# Designing a minibinder against a clostridial hemerythrin-like protein

The site on this hemerythrin-like domain-containing protein from Clostridia is mostly helical and heavily charged. Acidic and basic side chains surround a few nonpolar ones, so a binder has to compete with water for charged groups while finding enough surface to pack against.

Target sequence: MRAEFDETLVTGNEMIDGQHKELIDKINKLLDSCEVGNDKLTAIKTLDYLADYTDFHFGEEEKLQESISYPGIEQHKKEHEKLRRVVEELHEMLEEQEGPTEAFVAQVQENVINWLYNHIKGFDRSVAEYKNMRGNSEIL

Starting minibinder, 79 residues: SKEKKEEKMLKILRVFKRIFRKMGKIGDYYKKINLILDNNEDEAKKMMKDLLKEVKANGPKDPEDIREVKREEEILKKL

Here is the predicted structure of the unmutated complex.
Amino acid sequence: MRAEFDETLVTGNEMIDGQHKELIDKINKLLDSCEVGNDKLTAIKTLDYLADYTDFHFGEEEKLQESISYPGIEQHKKEHEKLRRVVEELHEMLEEQEGPTEAFVAQVQENVINWLYNHIKGFDRSVAEYKNMRGNSEIL
Amino acid sequence: SKEKKEEKMLKILRVFKRIFRKMGKIGDYYKKINLILDNNEDEAKKMMKDLLKEVKANGPKDPEDIREVKREEEILKKL
Repeated sequence: MRAEFDETLVTGNEMIDGQHKELIDKINKLLDSCEVGNDKLTAIKTLDYLADYTDFHFGEEEKLQESISYPGIEQHKKEHEKLRRVVEELHEMLEEQEGPTEAFVAQVQENVINWLYNHIKGFDRSVAEYKNMRGNSEIL
Repeated sequence: SKEKKEEKMLKILRVFKRIFRKMGKIGDYYKKINLILDNNEDEAKKMMKDLLKEVKANGPKDPEDIREVKREEEILKKL
């Protein structure tokens, strides 16, 4: 299973939507790396790229939330910490299993892709709506 | 092997990343990591030793983190 950016994921914030597309691309590249030769070092590096971009993206979301005094920012930060723990567990799996396995791939699909979909639909869209209500003369 | 050495280096860097985040200095970590990953093993090891000094000087005092940092220091010495 691969992640896809579709209309249900659109927040309306161009920066955030673009970063979500990039996250999806990096997740799919991680899954692609698991199909090519089971190379442990390649999977480690690809997971690190995903983790680094995730940190960048979370930082950008938190800056946006601070700039508009988003009341849910602390809950949103807790959701971000959940993904950080999933990534740590994925690194441990690569080390213990000496590379990517079917179990590793299943965890990426179940706990990264699904986390991302639920996070975008449940939290990131709410942030974008709040911003529009505060900074826009048009009421949605 | 060279691949095994690189795996150990990347693991050490992930530990440093977590500590720098707790220090509120994740931006400083990313500035230094780009230079480390730009290849050249001798320079990378030297830069990792500099990161370690900062972690030890300003890092969290939680016993678990101190123990983890000490473990990674020993691995770094053997690289």

At the outset, binder helix 1 runs from target K40, L41, I44 and K45 to the target's aspartates D48, D52 and D55, where binder helix 2 joins it. Each mutant is made from the incumbent, the best design so far, and compared with it. All structures here, and every gain, loss or lack of change, come from computation rather than measurement.

## L10→D/R14→K/R21→E

All three positions lie on binder helix 1. L10 grazes target L41, I44, K45 and D48; R14 forms a salt bridge with target D48 and rests against H91; R21 pairs with target D55 and lies against the like-charged R84.

The mutant is predicted to impair binding severely, and no reliable complex emerges. New carboxylates near the target's aspartates may be repelled, but no single substitution can be blamed.

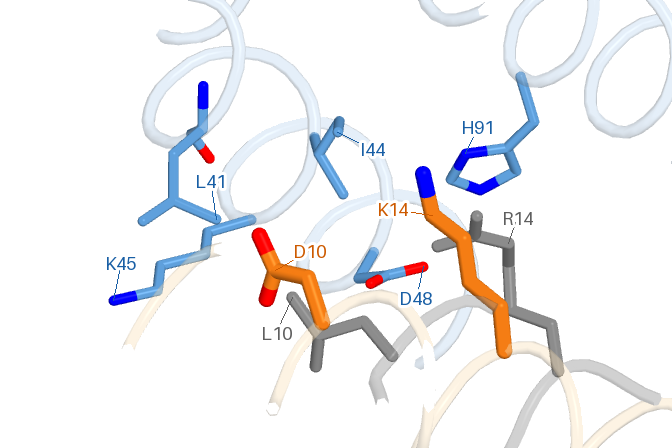
L10→D/R14→K laid onto the earlier pose near target L41, I44, K45, D48 and H91, with old side chains gray, new ones orange and target residues blue. Each close-up shows one of several predicted models, with close polar atoms joined by dashes; the text follows the consensus of the predictions, so the two can differ.

## E7→K/R14→K/Y30→H

Binder E7, on helix 1, pairs with target K40 and touches I44, while R14 engages target D48 and H91. On helix 2, Y30 packs against and hydrogen bonds to target D52 and D55.

These substitutions are expected to reduce affinity sharply, leaving the binder's placement uncertain. Binder K7 could repel target K40, and lysine may not reproduce arginine's contacts at 14, though the effects cannot be separated.

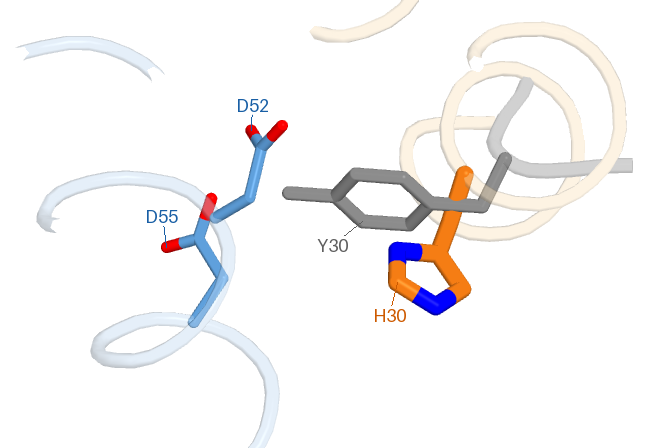
Y30→H laid onto the earlier pose beside target D52 and D55.

## R14→T

Here the only substitution is at binder R14, the helix 1 partner of target D48 and H91.

It is predicted to impair binding greatly, with no dependable pose. Threonine is short and uncharged, so it probably can neither pair with the aspartate nor reach the histidine.

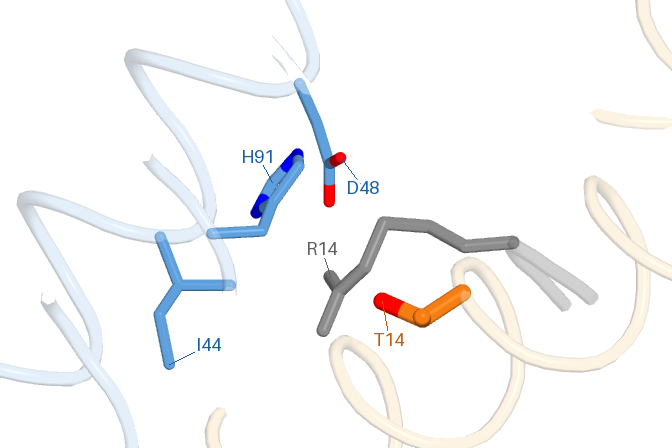
R14→T laid onto the earlier pose near target I44, D48 and H91.

## E7→D/L10→R/R14→T

On binder helix 1, E7 contacts target K40 and I44, L10 sits loosely over the target's L41 to D48 stretch, and R14 bridges to target D48.

Affinity is expected to fall steeply, and the complex again cannot be modelled with confidence. R14→T alone may account for this. An arginine one turn away does not compensate in this combination.

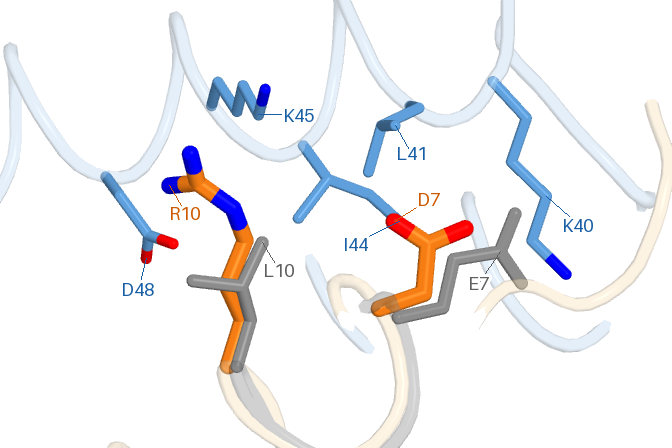
L10→R/E7→D laid onto the earlier pose near target K40, L41, I44, K45 and D48.

## Y30→V

Binder Y30 extends from helix 2 to lie against target D52 and D55 and hydrogen bond with them.

Valine is predicted to improve binding, and this mutant becomes the incumbent. V30 only brushes target D52. Binder R14 gains packing against target D48, R21 trades target D55 for E81, K17 loses its bridge to target D55, and E3 leaves target L41. The tyrosine's hydrogen bonds may not repay the cost of displacing water from the aspartates, but the contacts give no clear explanation.

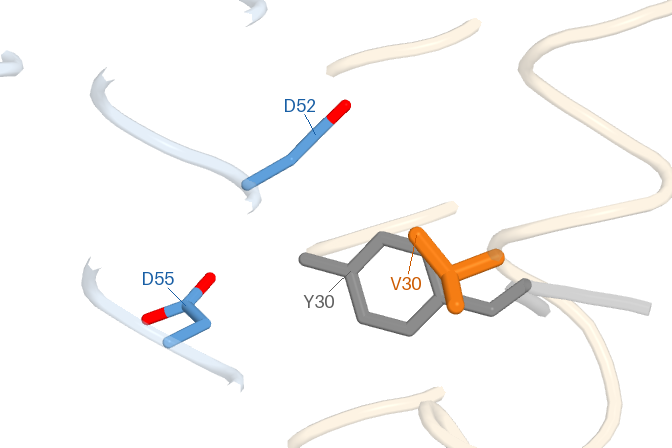
Y30→V beside target D52 and D55.

## G27→V

Binder G27, on helix 2, has no persistent contact with the target.

Predicted binding is essentially unchanged, and the incumbent stays. Valine finds no steady partner either, which probably explains the neutral result.

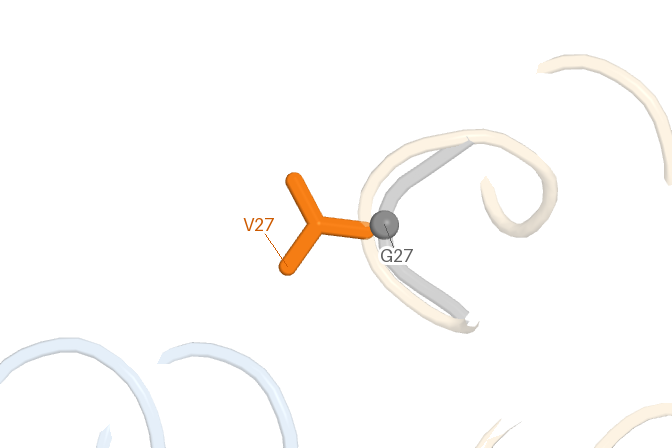
G27→V, with no target residue near enough to be drawn.

## E6→D/R18→M/R21→N

Along binder helix 1, E6 touches target L41 and pairs with K45, R18 skims target E88, and R21 pairs with target E81 while lying against R84.

The combination is expected to reduce affinity drastically and yields no trustworthy pose. Removing two arginines may weaken attraction to the acidic surface, and aspartate may fall short of target K45. Keeping binder R14 is evidently not enough.

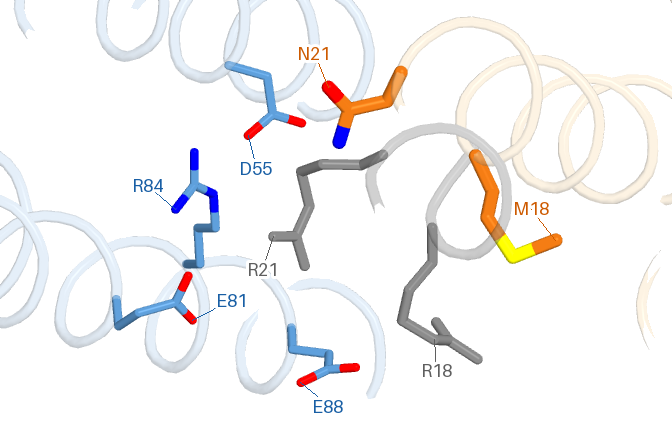
R21→N/R18→M near target D55, E81, R84 and E88.

## I33→F

Binder I33 sits on helix 2 without steadily touching the target.

Phenylalanine is expected to enhance affinity and is carried forward. Its ring packs against target D52. Binder K17 gains a salt bridge to target D48, R21 returns from target E81 to D55, and I26 meets target D55, while R14 loses its packing against target D48. The larger side chain plausibly spans a gap that isoleucine leaves open.

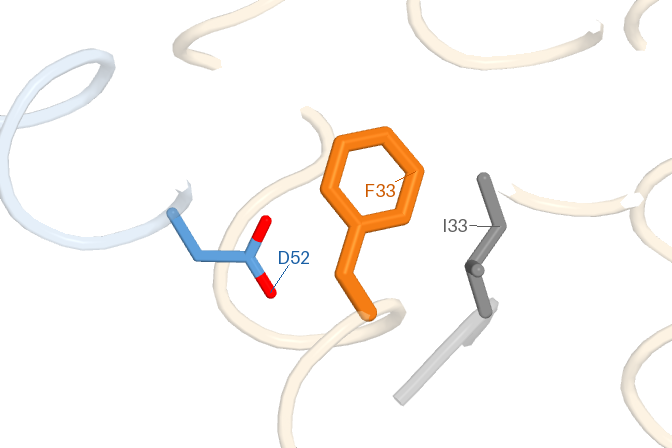
I33→F beside target D52.

## E6→M/N39→A/I75→V

Binder E6, on helix 1, rests on target L41 and forms a salt bridge with K45. Neither the binder's loop residue N39 nor I75 on helix 4 has a steady target contact.

Together they are predicted to improve binding, and all three substitutions enter the incumbent. M6 packs against target L41 and K45, and A39 grazes that lysine. Binder L37 gains packing on target K45 and K17 on target D52, as binder L10 and V30 lose theirs. Covering the leucine and the lysine's hydrocarbon stem may be worth more than an exposed salt bridge, although the credit belongs to the set.

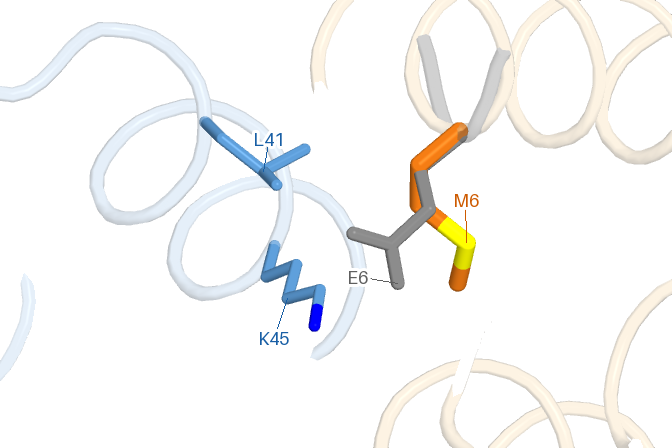
E6→M beside target L41 and K45.

## G27→V in a different background

In the present incumbent, binder G27 on helix 2 lightly touches target F56.

This time valine is expected to reduce affinity, and it is not kept. It packs against target F56, but binder N34 loses contact with target Y49 and L37 loses its backbone hydrogen bond with target K45. Binder K17 swaps target D48 for D55, while R14 and R21 gain packing. Bulk that is harmless away from the target may now shift helix 2.

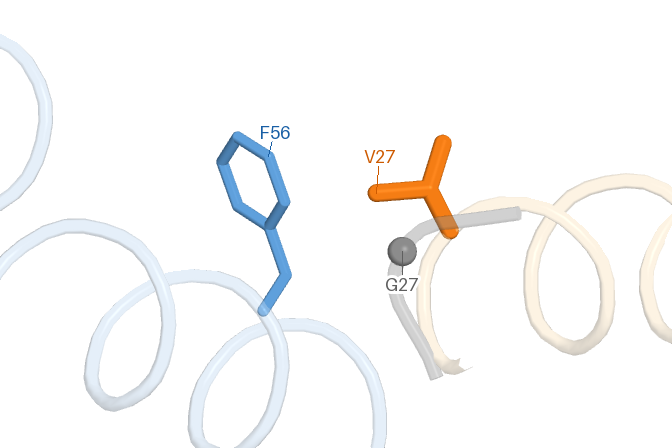
G27→V beside target F56.

## K17→R

Binder K17, on helix 1, forms salt bridges with target D48 and D52 and packs against the latter.

Arginine leaves predicted affinity about where it is, so lysine stays. R17 adds a bridge to target D55, a hydrogen bond to the target's D48 backbone and packing on target A51; binder R14, R21 and I26 also gain packing. The richer network brings no clear benefit, perhaps because lysine already supplies the useful charge.

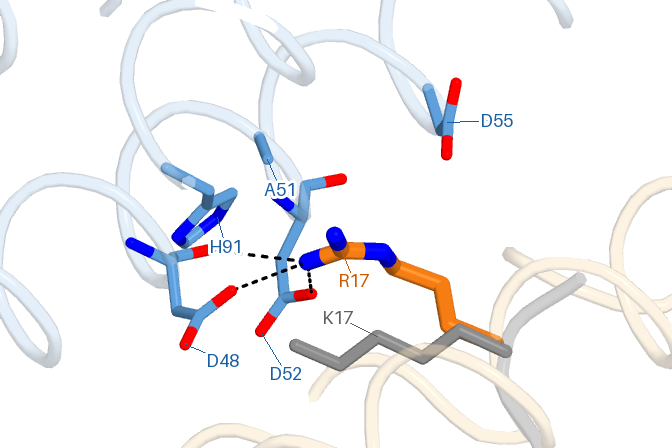
K17→R among target D48, A51, D52, D55 and H91.

## E7→I

On helix 1, binder E7 packs against target K40 and I44, pairing with that lysine while sitting near the target's like-charged E95.

No appreciable change in binding is predicted, and the incumbent stands. Isoleucine preserves the packing, while binder E3 regains target L41 and V30 regains target D52. Losing an attraction and a repulsion together may roughly cancel.

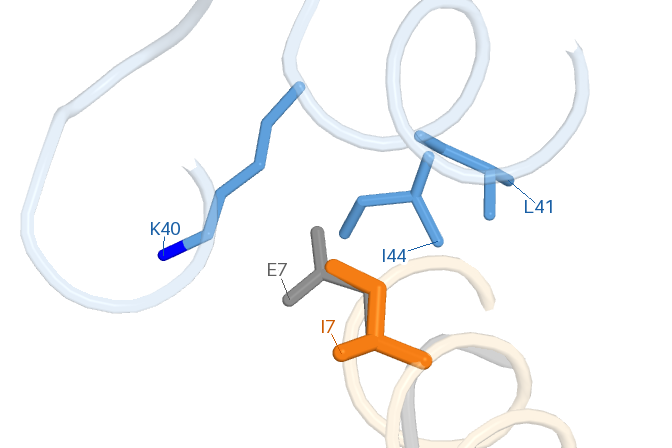
E7→I near target K40, L41 and I44.

## M6→H

Binder M6, on helix 1, lies across target L41 and K45.

Histidine is predicted to impair binding, so methionine remains. H6 touches target L41 but no longer K45. A shorter, more polar ring probably covers this patch less well than a flexible nonpolar chain.

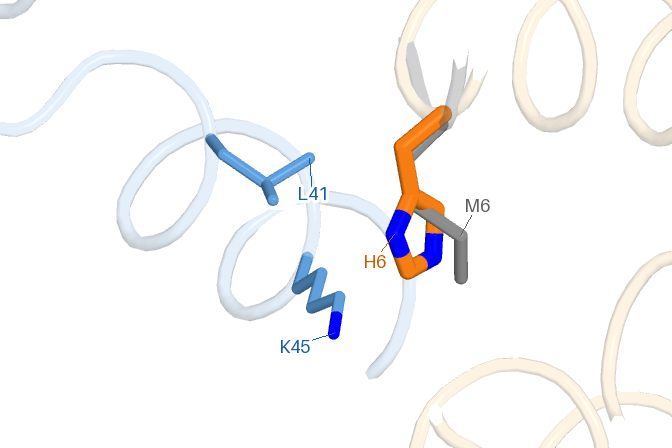
M6→H beside target L41 and K45.

## N34→F

Binder N34, on helix 2, rests against target Y49.

Expected affinity holds about level, and the substitution is not adopted. F34 reaches target D52 and Y53 as well as Y49, and binder V30 regains target D52. The added packing may be offset by shielding a carboxylate from water, but the contacts do not settle this.

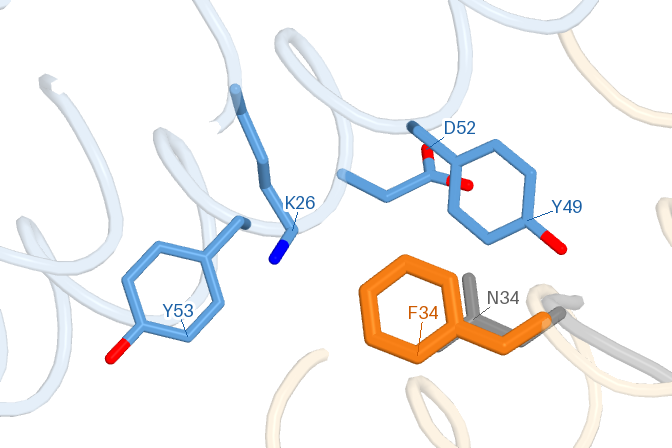
N34→F near target K26, Y49, D52 and Y53.

## K4→R

Early in helix 1, binder K4 pairs with target E98 and lies near the like-charged target K40.

The substitution is predicted to be neutral for binding, and K4 is retained. Arginine makes no lasting target contact, suggesting that the lysine's interactions contribute little on balance.

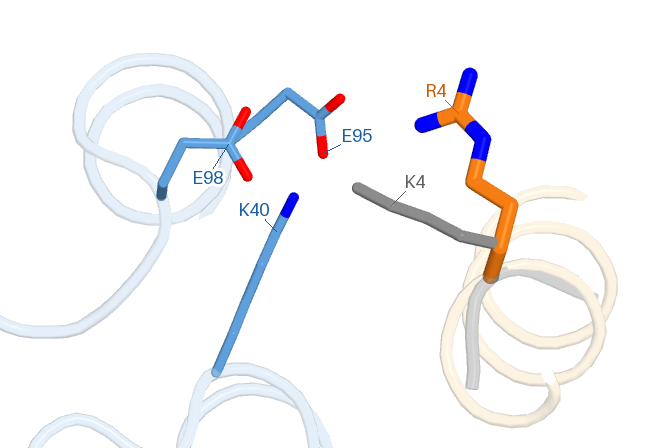
K4→R near target K40, E95 and E98.

## R14→E/R21→S/M47→F

On binder helix 1, R14 contacts target D48 and H91, and R21 contacts target D55 and R84. Binder M47, on helix 3, has no steady target partner.

This mutant is expected to reduce affinity greatly, gives no credible pose and is discarded. Reversing the charge beside target D48 is a likely cause, consistent with R14→T, though the other substitutions may contribute.

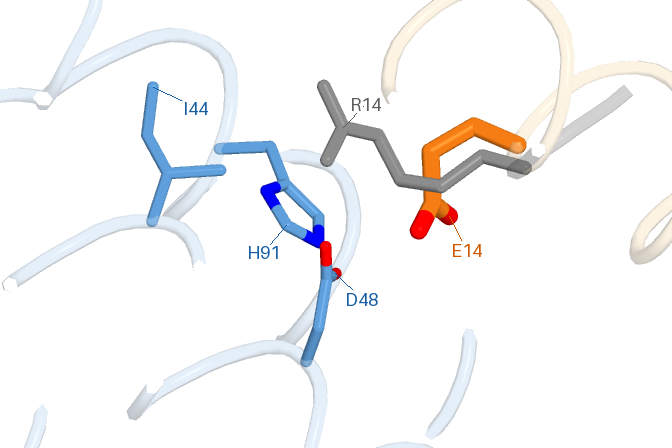
R14→E near target I44, D48 and H91.

## The design with E6→M/Y30→V/I33→F/N39→A/I75→V

The best design overall carries these five substitutions. They are predicted to improve binding greatly over the start, and the interface is modelled with confidence.

Final sequence: SKEKKMEKMLKILRVFKRIFRKMGKIGDYVKKFNLILDANEDEAKKMMKDLLKEVKANGPKDPEDIREVKREEEVLKKL

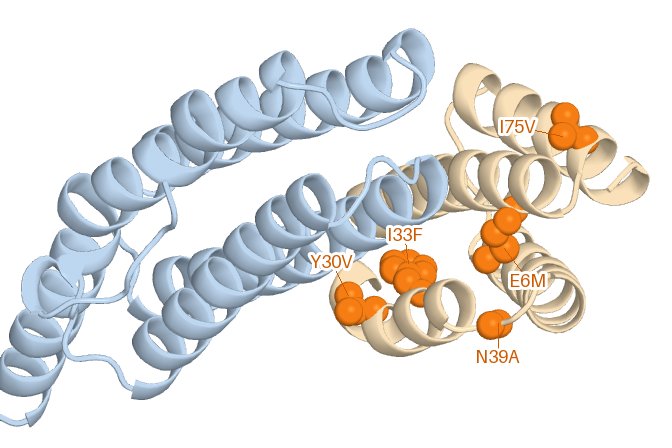
The final complex, with the target pale blue, the binder pale orange and side chains that differ from the start as orange spheres.

## What the predictions favor

The predictions favor positive side chains at binder positions 14, 17 and 21, facing target D48, D52 and D55. Arginine at 14 has the strongest support, since every mutant lacking it fares far worse, although only threonine is tested alone. Position 17 accepts lysine or arginine, and the case for R21 rests on combined substitutions.

Around these charges, nonpolar packing is favored: methionine at binder 6 over target L41 and K45, phenylalanine at 33 against target D52, and valine in preference to tyrosine at 30. Binder N34, L37 and D38 meet the region around target Y49, though the last two are untested. Binder positions 4, 7 and 34 tolerate the single substitutions tried.

The predictions argue against stripping or reversing positive charge opposite the aspartates, against histidine at binder 6, and against valine at 27 once that position approaches target F56. Extra contacts alone do not reliably raise predicted affinity at this site.